# Designing a nanobody against an Entotheonella organic solvent tolerance-like protein

The target is the organic solvent tolerance-like N-terminal domain-containing protein from Entotheonella.

Target sequence, possibly a single domain: MTFDRQTQTFLFQERVRVRRCDMTILCDRLRVFNDSAGQHVERLLFTGNVRMEQGARRVTAERAEYFDAEQKLILTGNPKAWDIEEQNELTGEEIVVFLEEDKMFVKQAHVRFHPRQQPSESP

Starting nanobody, numbered sequentially along the chain: QVQLQESGGGLVQAGGSLRLSCAASGGTISSYSMAWFRQAPGKAREFAAGILRFFDITDYEDSVKGRFTISRDNAKNTMYLQMNSLKPEDTAVYYCAAVSSDVISSLYNPDGYDYWGKGTQVTVSS

Folding the sequences together gives this model.
């Protein structure tokens, strides 16, 4: 952990893994923003190869930002979401996850179907 | 009111591995920030690894980074320290500690913790 005096933030880097309930987020860098009193975390910024896992749901992006007041996570930078049991992929400008309601919204969504490759036949 | 009990310490040759456990009772570990501290003979208790209650954010003392992994299993109400590539300088009594706080700067300071285990000895021989 490094404290950045210019931004008054805490920086964690190199294979960052965090977990909240059944949600796991992986990234290259995590920046933590406290409130003005330094007593409570107000916001998290995840950058670099962001991957989110929650149950069967998977999301990847270049960037994710968590807002504690709204209990929401916003993923941007080519965000993609899918369910590991399904072949559909949602993409869009922005993916918003509301953690309290366990709901996900995709801004300007596109659905992509990724058909499974046929398994090779064994002799 | 949470009670902590360490286990898994012992004697191991350099290069070996151990896994320490910190079992909690009287409270749910997900409600606490937790850490492992270690105390070598004649030295102060020092931070080894920690896990914040907030998003399970983890950090490590520089000399153990890449060799030690902190984790916890909420279903078993237990925190772990996986110690690989052990060195003689890792010889210490290892303590688990807990506090109901999300203050990042307090993660590293023993004074920031309210609850402590009794410790488990780890001895790494050459």
């Amino acid at each position: 952990m490094t404290f950045d005096r210019q931004t008054q933030t805490f920086l964690f880097q190199e294979r960052v893994r965090v977990r909240r309930c059944d949600m796991t987020i992986l990234c290259d860098r995590l920046r933590v923003f406290n409130d003005s009193a330094g007593q409570h975390v107000e916001r998290l910024l995840f950058t670099g190869n962001v991957r989110m896992e929650q149950g069967a749901r998977r999301v990847t992006a270049e960037r994710a930002e968590y807002f504690d007041a709204e209990q929401k996570l916003i993923l941007t930078g080519n965000p993609k979401a899918w369910d590991i049991e399904e072949q559909n992929e949602l993409t869009g400008e922005e993916i918003v996850v509301f953690l309290e309601e366990d709901k996900m919204f995709v801004k300007q969504a596109h659905v992509r179907f990724h058909p499974r490759q046929q398994p090779s036949e064994s002799p | 009111q949470v009670q902590l009990q360490e286990s898994g310490g012992g004697l191991v040759q350099a290069g070996g591995s151990l896994r320490l456990s910190c079992a909690a009772s009287g409270g749910t570990i997900s409600s606490y920030s937790m850490a492992w501290f270690r105390q070598a003979p004649g030295k102060a208790r020092e931070f080894a690894a920690g896990i914040l209650r907030f998003f399970d954010i983890t950090d490590y003392e520089d000399s153990v980074k890449g060799r030690f992994t902190i984790s916890r299993d909420n279903a078993k109400n237990t925190m772990y320290l996986q110690m690989n590539s052990l060195k003689p300088e890792d010889t210490a009594v290892y303590y688990c500690a807990a506090v109901s706080s999300d203050v990042i700067s307090s993660l590293y300071n023993p004074d920031g913790y309210d609850y402590w285990g009794k410790g488990t000895q780890v001895t790494v021989s050459s």

All structures and binding outcomes here come from computation, not measurement.

## T58Y

Q: What does T58Y, in the binder's CDR2 loop, do?

A: It is predicted to weaken binding greatly. Thr58 only grazes target Phe12, and the variant cannot be placed reliably on the target. Tyrosine may be too bulky here. The starting design remains the baseline.

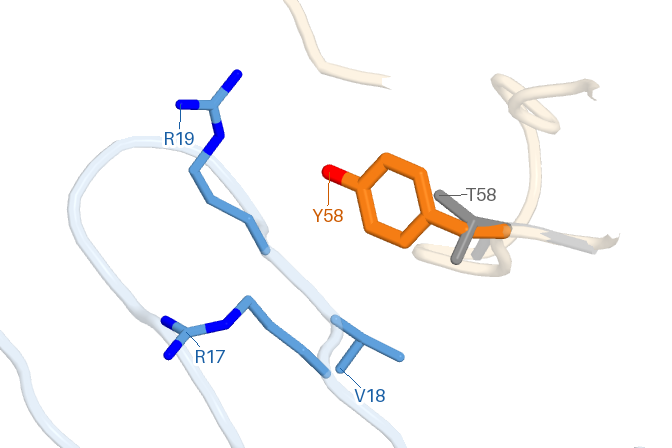
T58Y overlaid on the earlier pose, with the old side chain gray, the new one orange, and target Arg17, Val18 and Arg19 blue. These views use one predicted model apiece and draw its polar contacts as dashes; the text counts only contacts that most of the models share.

## F55Y

Q: How does F55Y, which adds a hydroxyl in CDR2, fare?

A: Predicted affinity is far lower. Phe55 sits among target Val18, Arg20, Met23, Leu44 and Tyr66, with a backbone hydrogen bond to Arg19. The variant has no dependable binding mode, perhaps because burying a hydroxyl in this largely nonpolar pocket is costly.

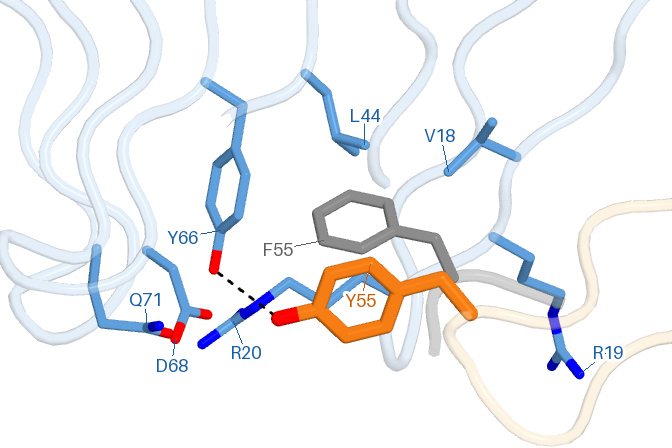
F55Y with target Val18, Arg20, Leu44 and Tyr66.

## F55E

Q: What follows from F55E at the same position?

A: Predicted binding is sharply reduced, and the binder's placement becomes uncertain. Glutamate removes the ring and probably puts a charge among hydrophobic side chains.

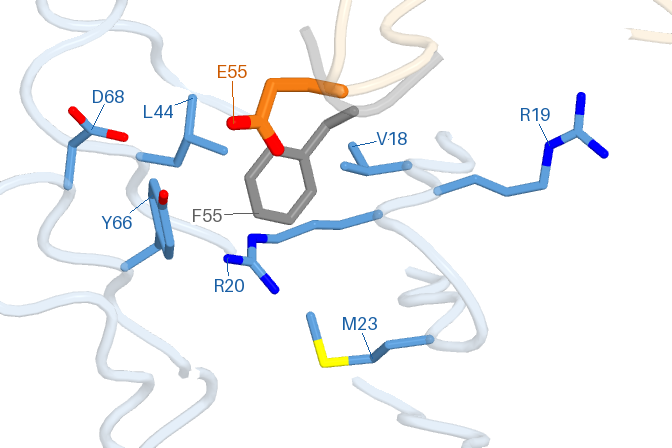
F55E with target Val18, Met23, Leu44 and Tyr66.

## R53K, F54I and V103T

Q: What happens when R53K and F54I in CDR2 join V103T in CDR3?

A: Predicted binding is improved, and this variant becomes the baseline. Neither Arg53 nor Lys53 holds a lasting contact, and Ile54 meets target Val41, Leu44 and Tyr66 as phenylalanine does. Where Val103 only brushes target Gln39, Thr103 rests against it and hydrogen-bonds to the Gly38 backbone.

Other contacts shift too: binder Phe55 trades target Met23 for Ile25, and binder Ile57 reaches target Leu44. The new hydrogen bond may help, but no single mutation can take the credit.

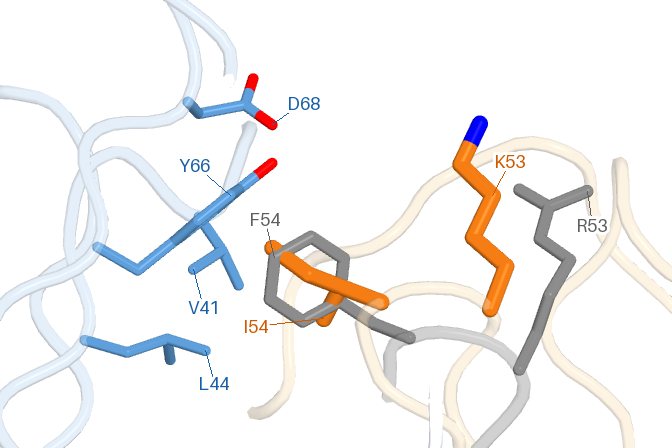
F54I and R53K with target Val41, Leu44 and Tyr66.

## F55L, T58I and Y108V

Q: How do F55L and T58I in CDR2 combine with Y108V in CDR3?

A: Together they are predicted to weaken binding severely, and no trustworthy complex emerges. The binder gives up the pocket-filling ring of Phe55 and the Tyr108 ring that lies against target Met1. Smaller side chains may leave gaps, though the three effects cannot be separated.

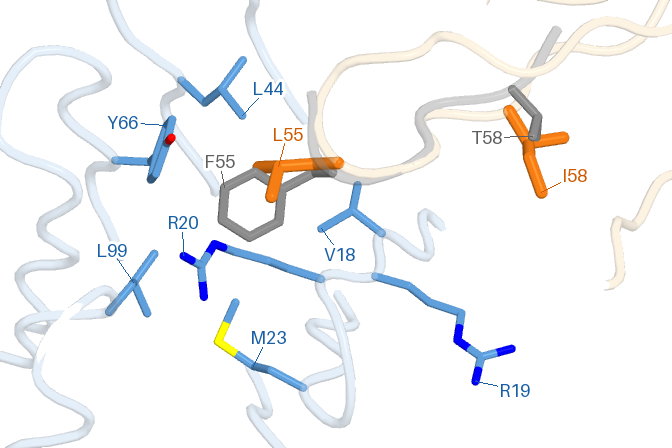
F55L and T58I with target Val18, Arg20, Leu44 and Tyr66.

## S101A

Q: What is the effect of S101A in CDR3?

A: Predicted affinity is higher, so the mutation is kept. Ser101 lightly touches target Gln39, while alanine has no consistent partner. Binder Ile57 and Ile104 regain contact with target Val18 and Val32, respectively, so the benefit may be indirect.

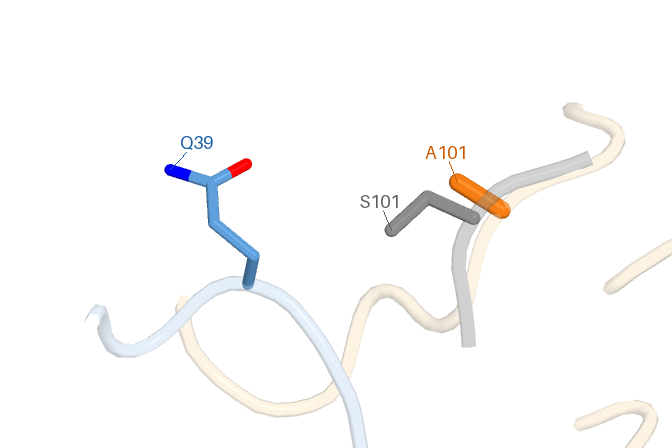
S101A beside target Gln39.

## D102T

Q: What does D102T do, one position along?

A: Predicted binding is greatly reduced. Threonine keeps the hydrogen bond to the backbone of target Val41 but loses aspartate's packing against that residue. Binder Ile104 also leaves target Val32, suggesting that Asp102 helps seat the loop.

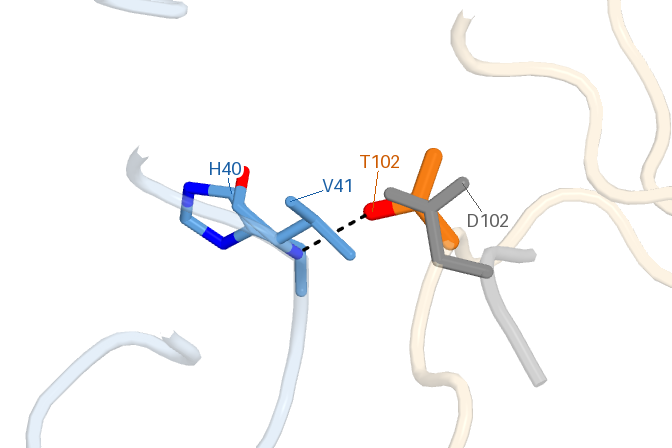
D102T with target His40 and Val41.

## D59V

Q: How does D59V, which removes a charge from CDR2, turn out?

A: It is predicted to strengthen binding and joins the baseline. Valine keeps the contacts with target Met1 and Phe12, though it lacks the hydrogen bond to the Met1 backbone that aspartate makes in some models. A nonpolar side chain probably suits these greasy neighbours better. Binder Asp102 and Thr103 also settle against target His40, although Asp102 nears the like charge of target Asp68.

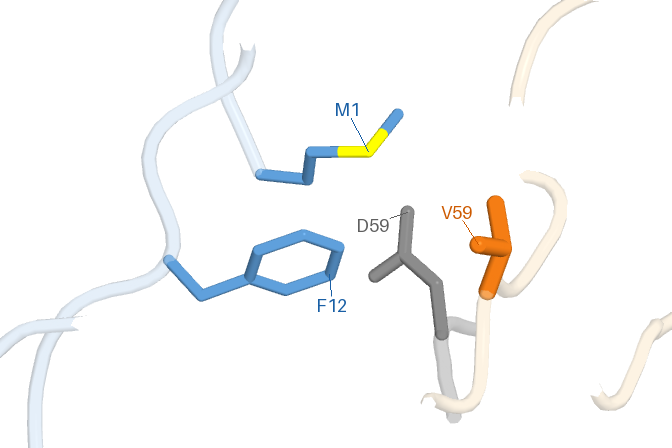
D59V with target Met1 and Phe12.

## F55N, D56E and S105G

Q: What comes of F55N and D56E in CDR2, with S105G in CDR3?

A: Predicted affinity is much lower, with no reliable docked structure. Asparagine is small and polar for the pocket that Phe55 fills. The longer glutamate could disturb Asp56's salt bridge to target Arg19, and glycine could loosen the loop where Ser105 skims target Phe10. Any of these may contribute.

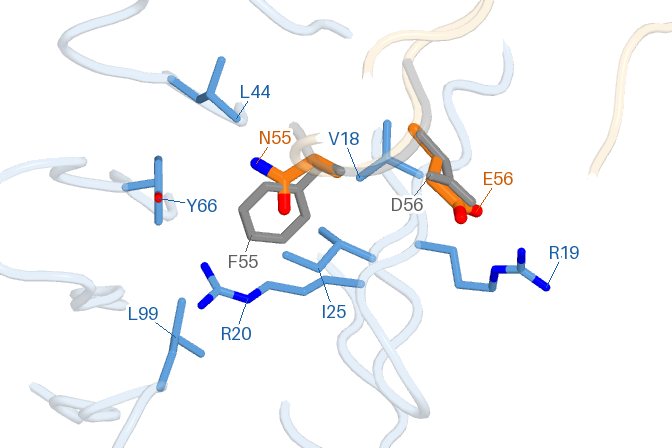
F55N and D56E overlaid on the earlier pose, with target Arg19, Ile25, Leu44 and Tyr66.

## A101S

Q: What happens when A101S restores the original serine?

A: Predicted binding is essentially unchanged, and the baseline keeps Ala101. Serine recovers its faint contact with target Gln39. Alanine's earlier advantage may depend on the surrounding sequence.

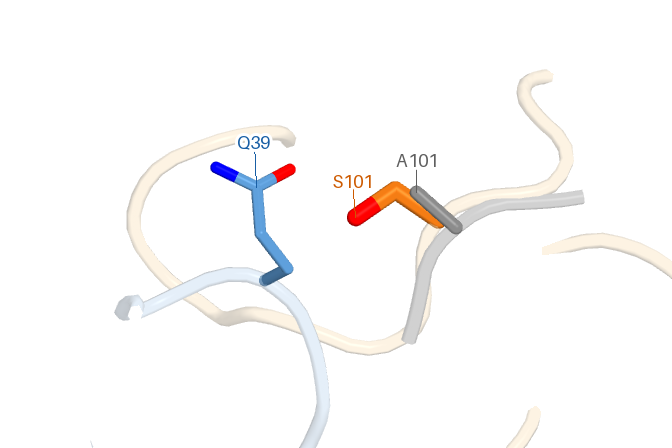
A101S beside target Gln39.

## I57L

Q: How does I57L, a swap between isomers in CDR2, fare?

A: Predicted affinity is lower. Leucine retains target Phe12 and Leu30 but loses Leu44, so isoleucine's branching appears to fit this hydrophobic surface better.

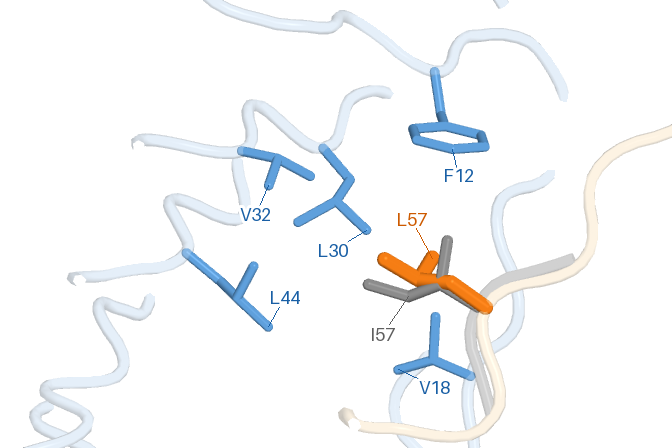
I57L with target Phe12, Leu30 and Leu44.

## T103A

Q: What does T103A do in CDR3?

A: It is predicted to weaken binding. Thr103 leans on target His40, whereas alanine contacts Gln39. A new hydrogen bond between binder Asp102 and target His40 apparently does not compensate.

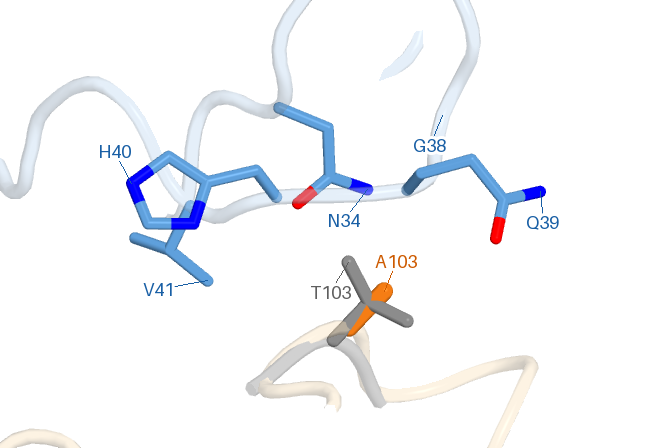
T103A with target Gly38, Gln39 and His40.

## I54V, F55Y and S105A

Q: What results from I54V and F55Y in CDR2, plus S105A in CDR3?

A: Predicted binding is drastically reduced, leaving the variant's contacts uncertain. Valine shortens a side chain that meets target Val41, Leu44 and Tyr66, while alanine replaces a serine with little contact. F55Y is very damaging alone in the starting design, making it the likeliest cause.

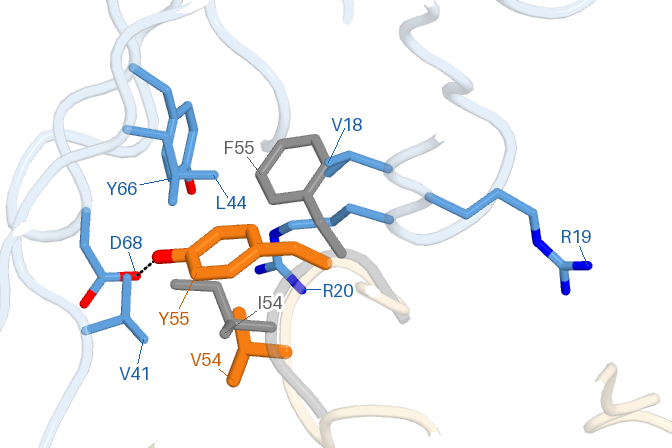
F55Y and I54V with target Val18, Val41, Leu44 and Tyr66.

## A101S, I104V and Y108F

Q: How do A101S, I104V and Y108F act together in CDR3?

A: Predicted affinity is higher, and all three enter the baseline. Val104 keeps target Met1, Phe10 and Phe12 while giving up Val32. Phe108 packs against target Met1, which Tyr108 by now only grazes, and Ser101 brushes target Gln39. Since A101S alone is about neutral, the gain probably comes from one or both of the other mutations.

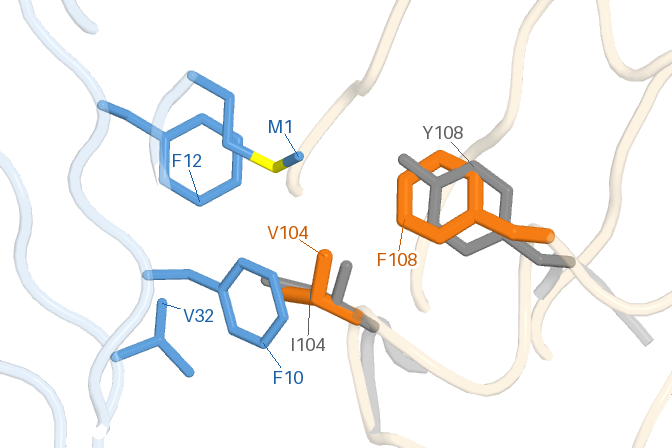
I104V and Y108F with target Met1, Phe10, Phe12 and Val32.

## V104L

Q: What is the effect of V104L, which lengthens a CDR3 side chain?

A: Predicted binding is reduced. Both side chains touch target Met1, Phe10 and Phe12, so the contacts do not explain the difference.

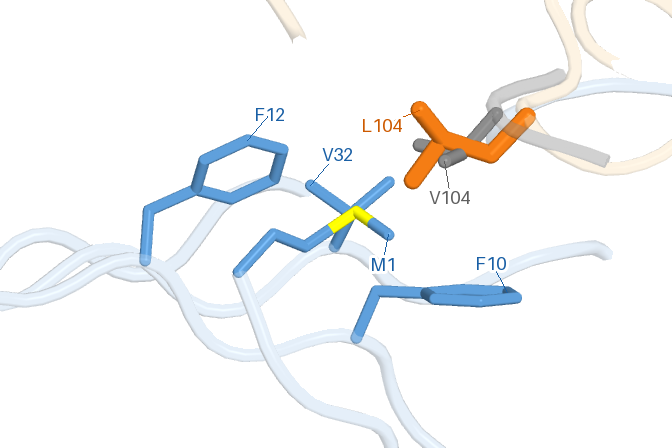
V104L with target Met1, Phe10 and Phe12.

## T103Y

Q: How does T103Y, which adds a ring to CDR3, turn out?

A: It is predicted to weaken binding greatly. Tyrosine lies against target Gly38 and Gln39 instead of His40. Alanine also loses His40, which suggests that threonine's intermediate size and shape suit this spot.

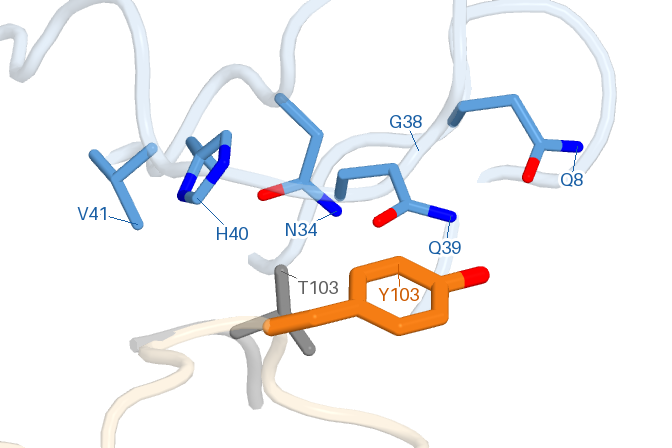
T103Y with target Gly38, Gln39 and His40.

## The final design

The best design is the variant made with A101S, I104V and Y108F. It differs from the start by R53K, F54I, D59V, V103T, I104V and Y108F. Its predicted binding is greatly improved, and its interface is modelled with confidence.

Final sequence: QVQLQESGGGLVQAGGSLRLSCAASGGTISSYSMAWFRQAPGKAREFAAGILKIFDITVYEDSVKGRFTISRDNAKNTMYLQMNSLKPEDTAVYYCAAVSSDTVSSLFNPDGYDYWGKGTQVTVSS

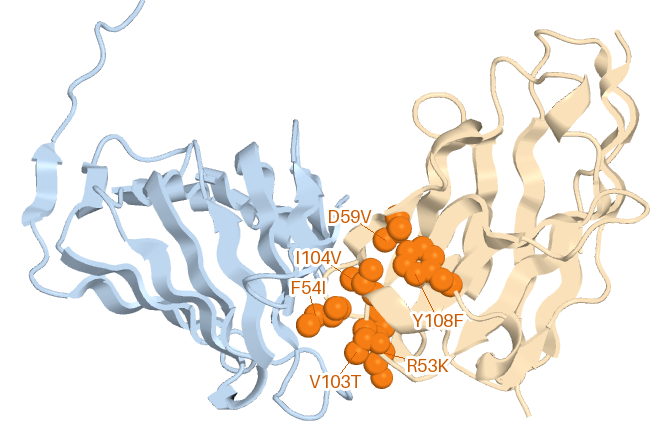
The final complex, with the target pale blue, the binder pale orange and side chains that differ from the start as orange spheres.

## What this target wants from a binder

The predictions favor hydrophobic side chains fitted to the target's strands. In CDR2, that means Phe55 in the pocket around target Val18, Ile25, Leu44 and Tyr66, flanked by Ile54 and Ile57. Binder Val59, Val104 and Phe108 together cover target Met1, Phe10 and Phe12.

Polar contacts complete the modelled interface. Binder Asp56 pairs with target Arg19 through both backbone and charge, and the binder's framework Arg72 adds a hydrogen bond to the same residue. Binder Asp102 and Thr103 are favored against the target loop containing His40 and Val41.

The predictions argue most consistently against replacing binder Phe55, since every variant that does so fares far worse. They also disfavor tyrosine at binder positions 58 and 103, threonine at 102, alanine at 103, and leucine at 57 or 104, where shape appears to matter as well as hydrophobicity.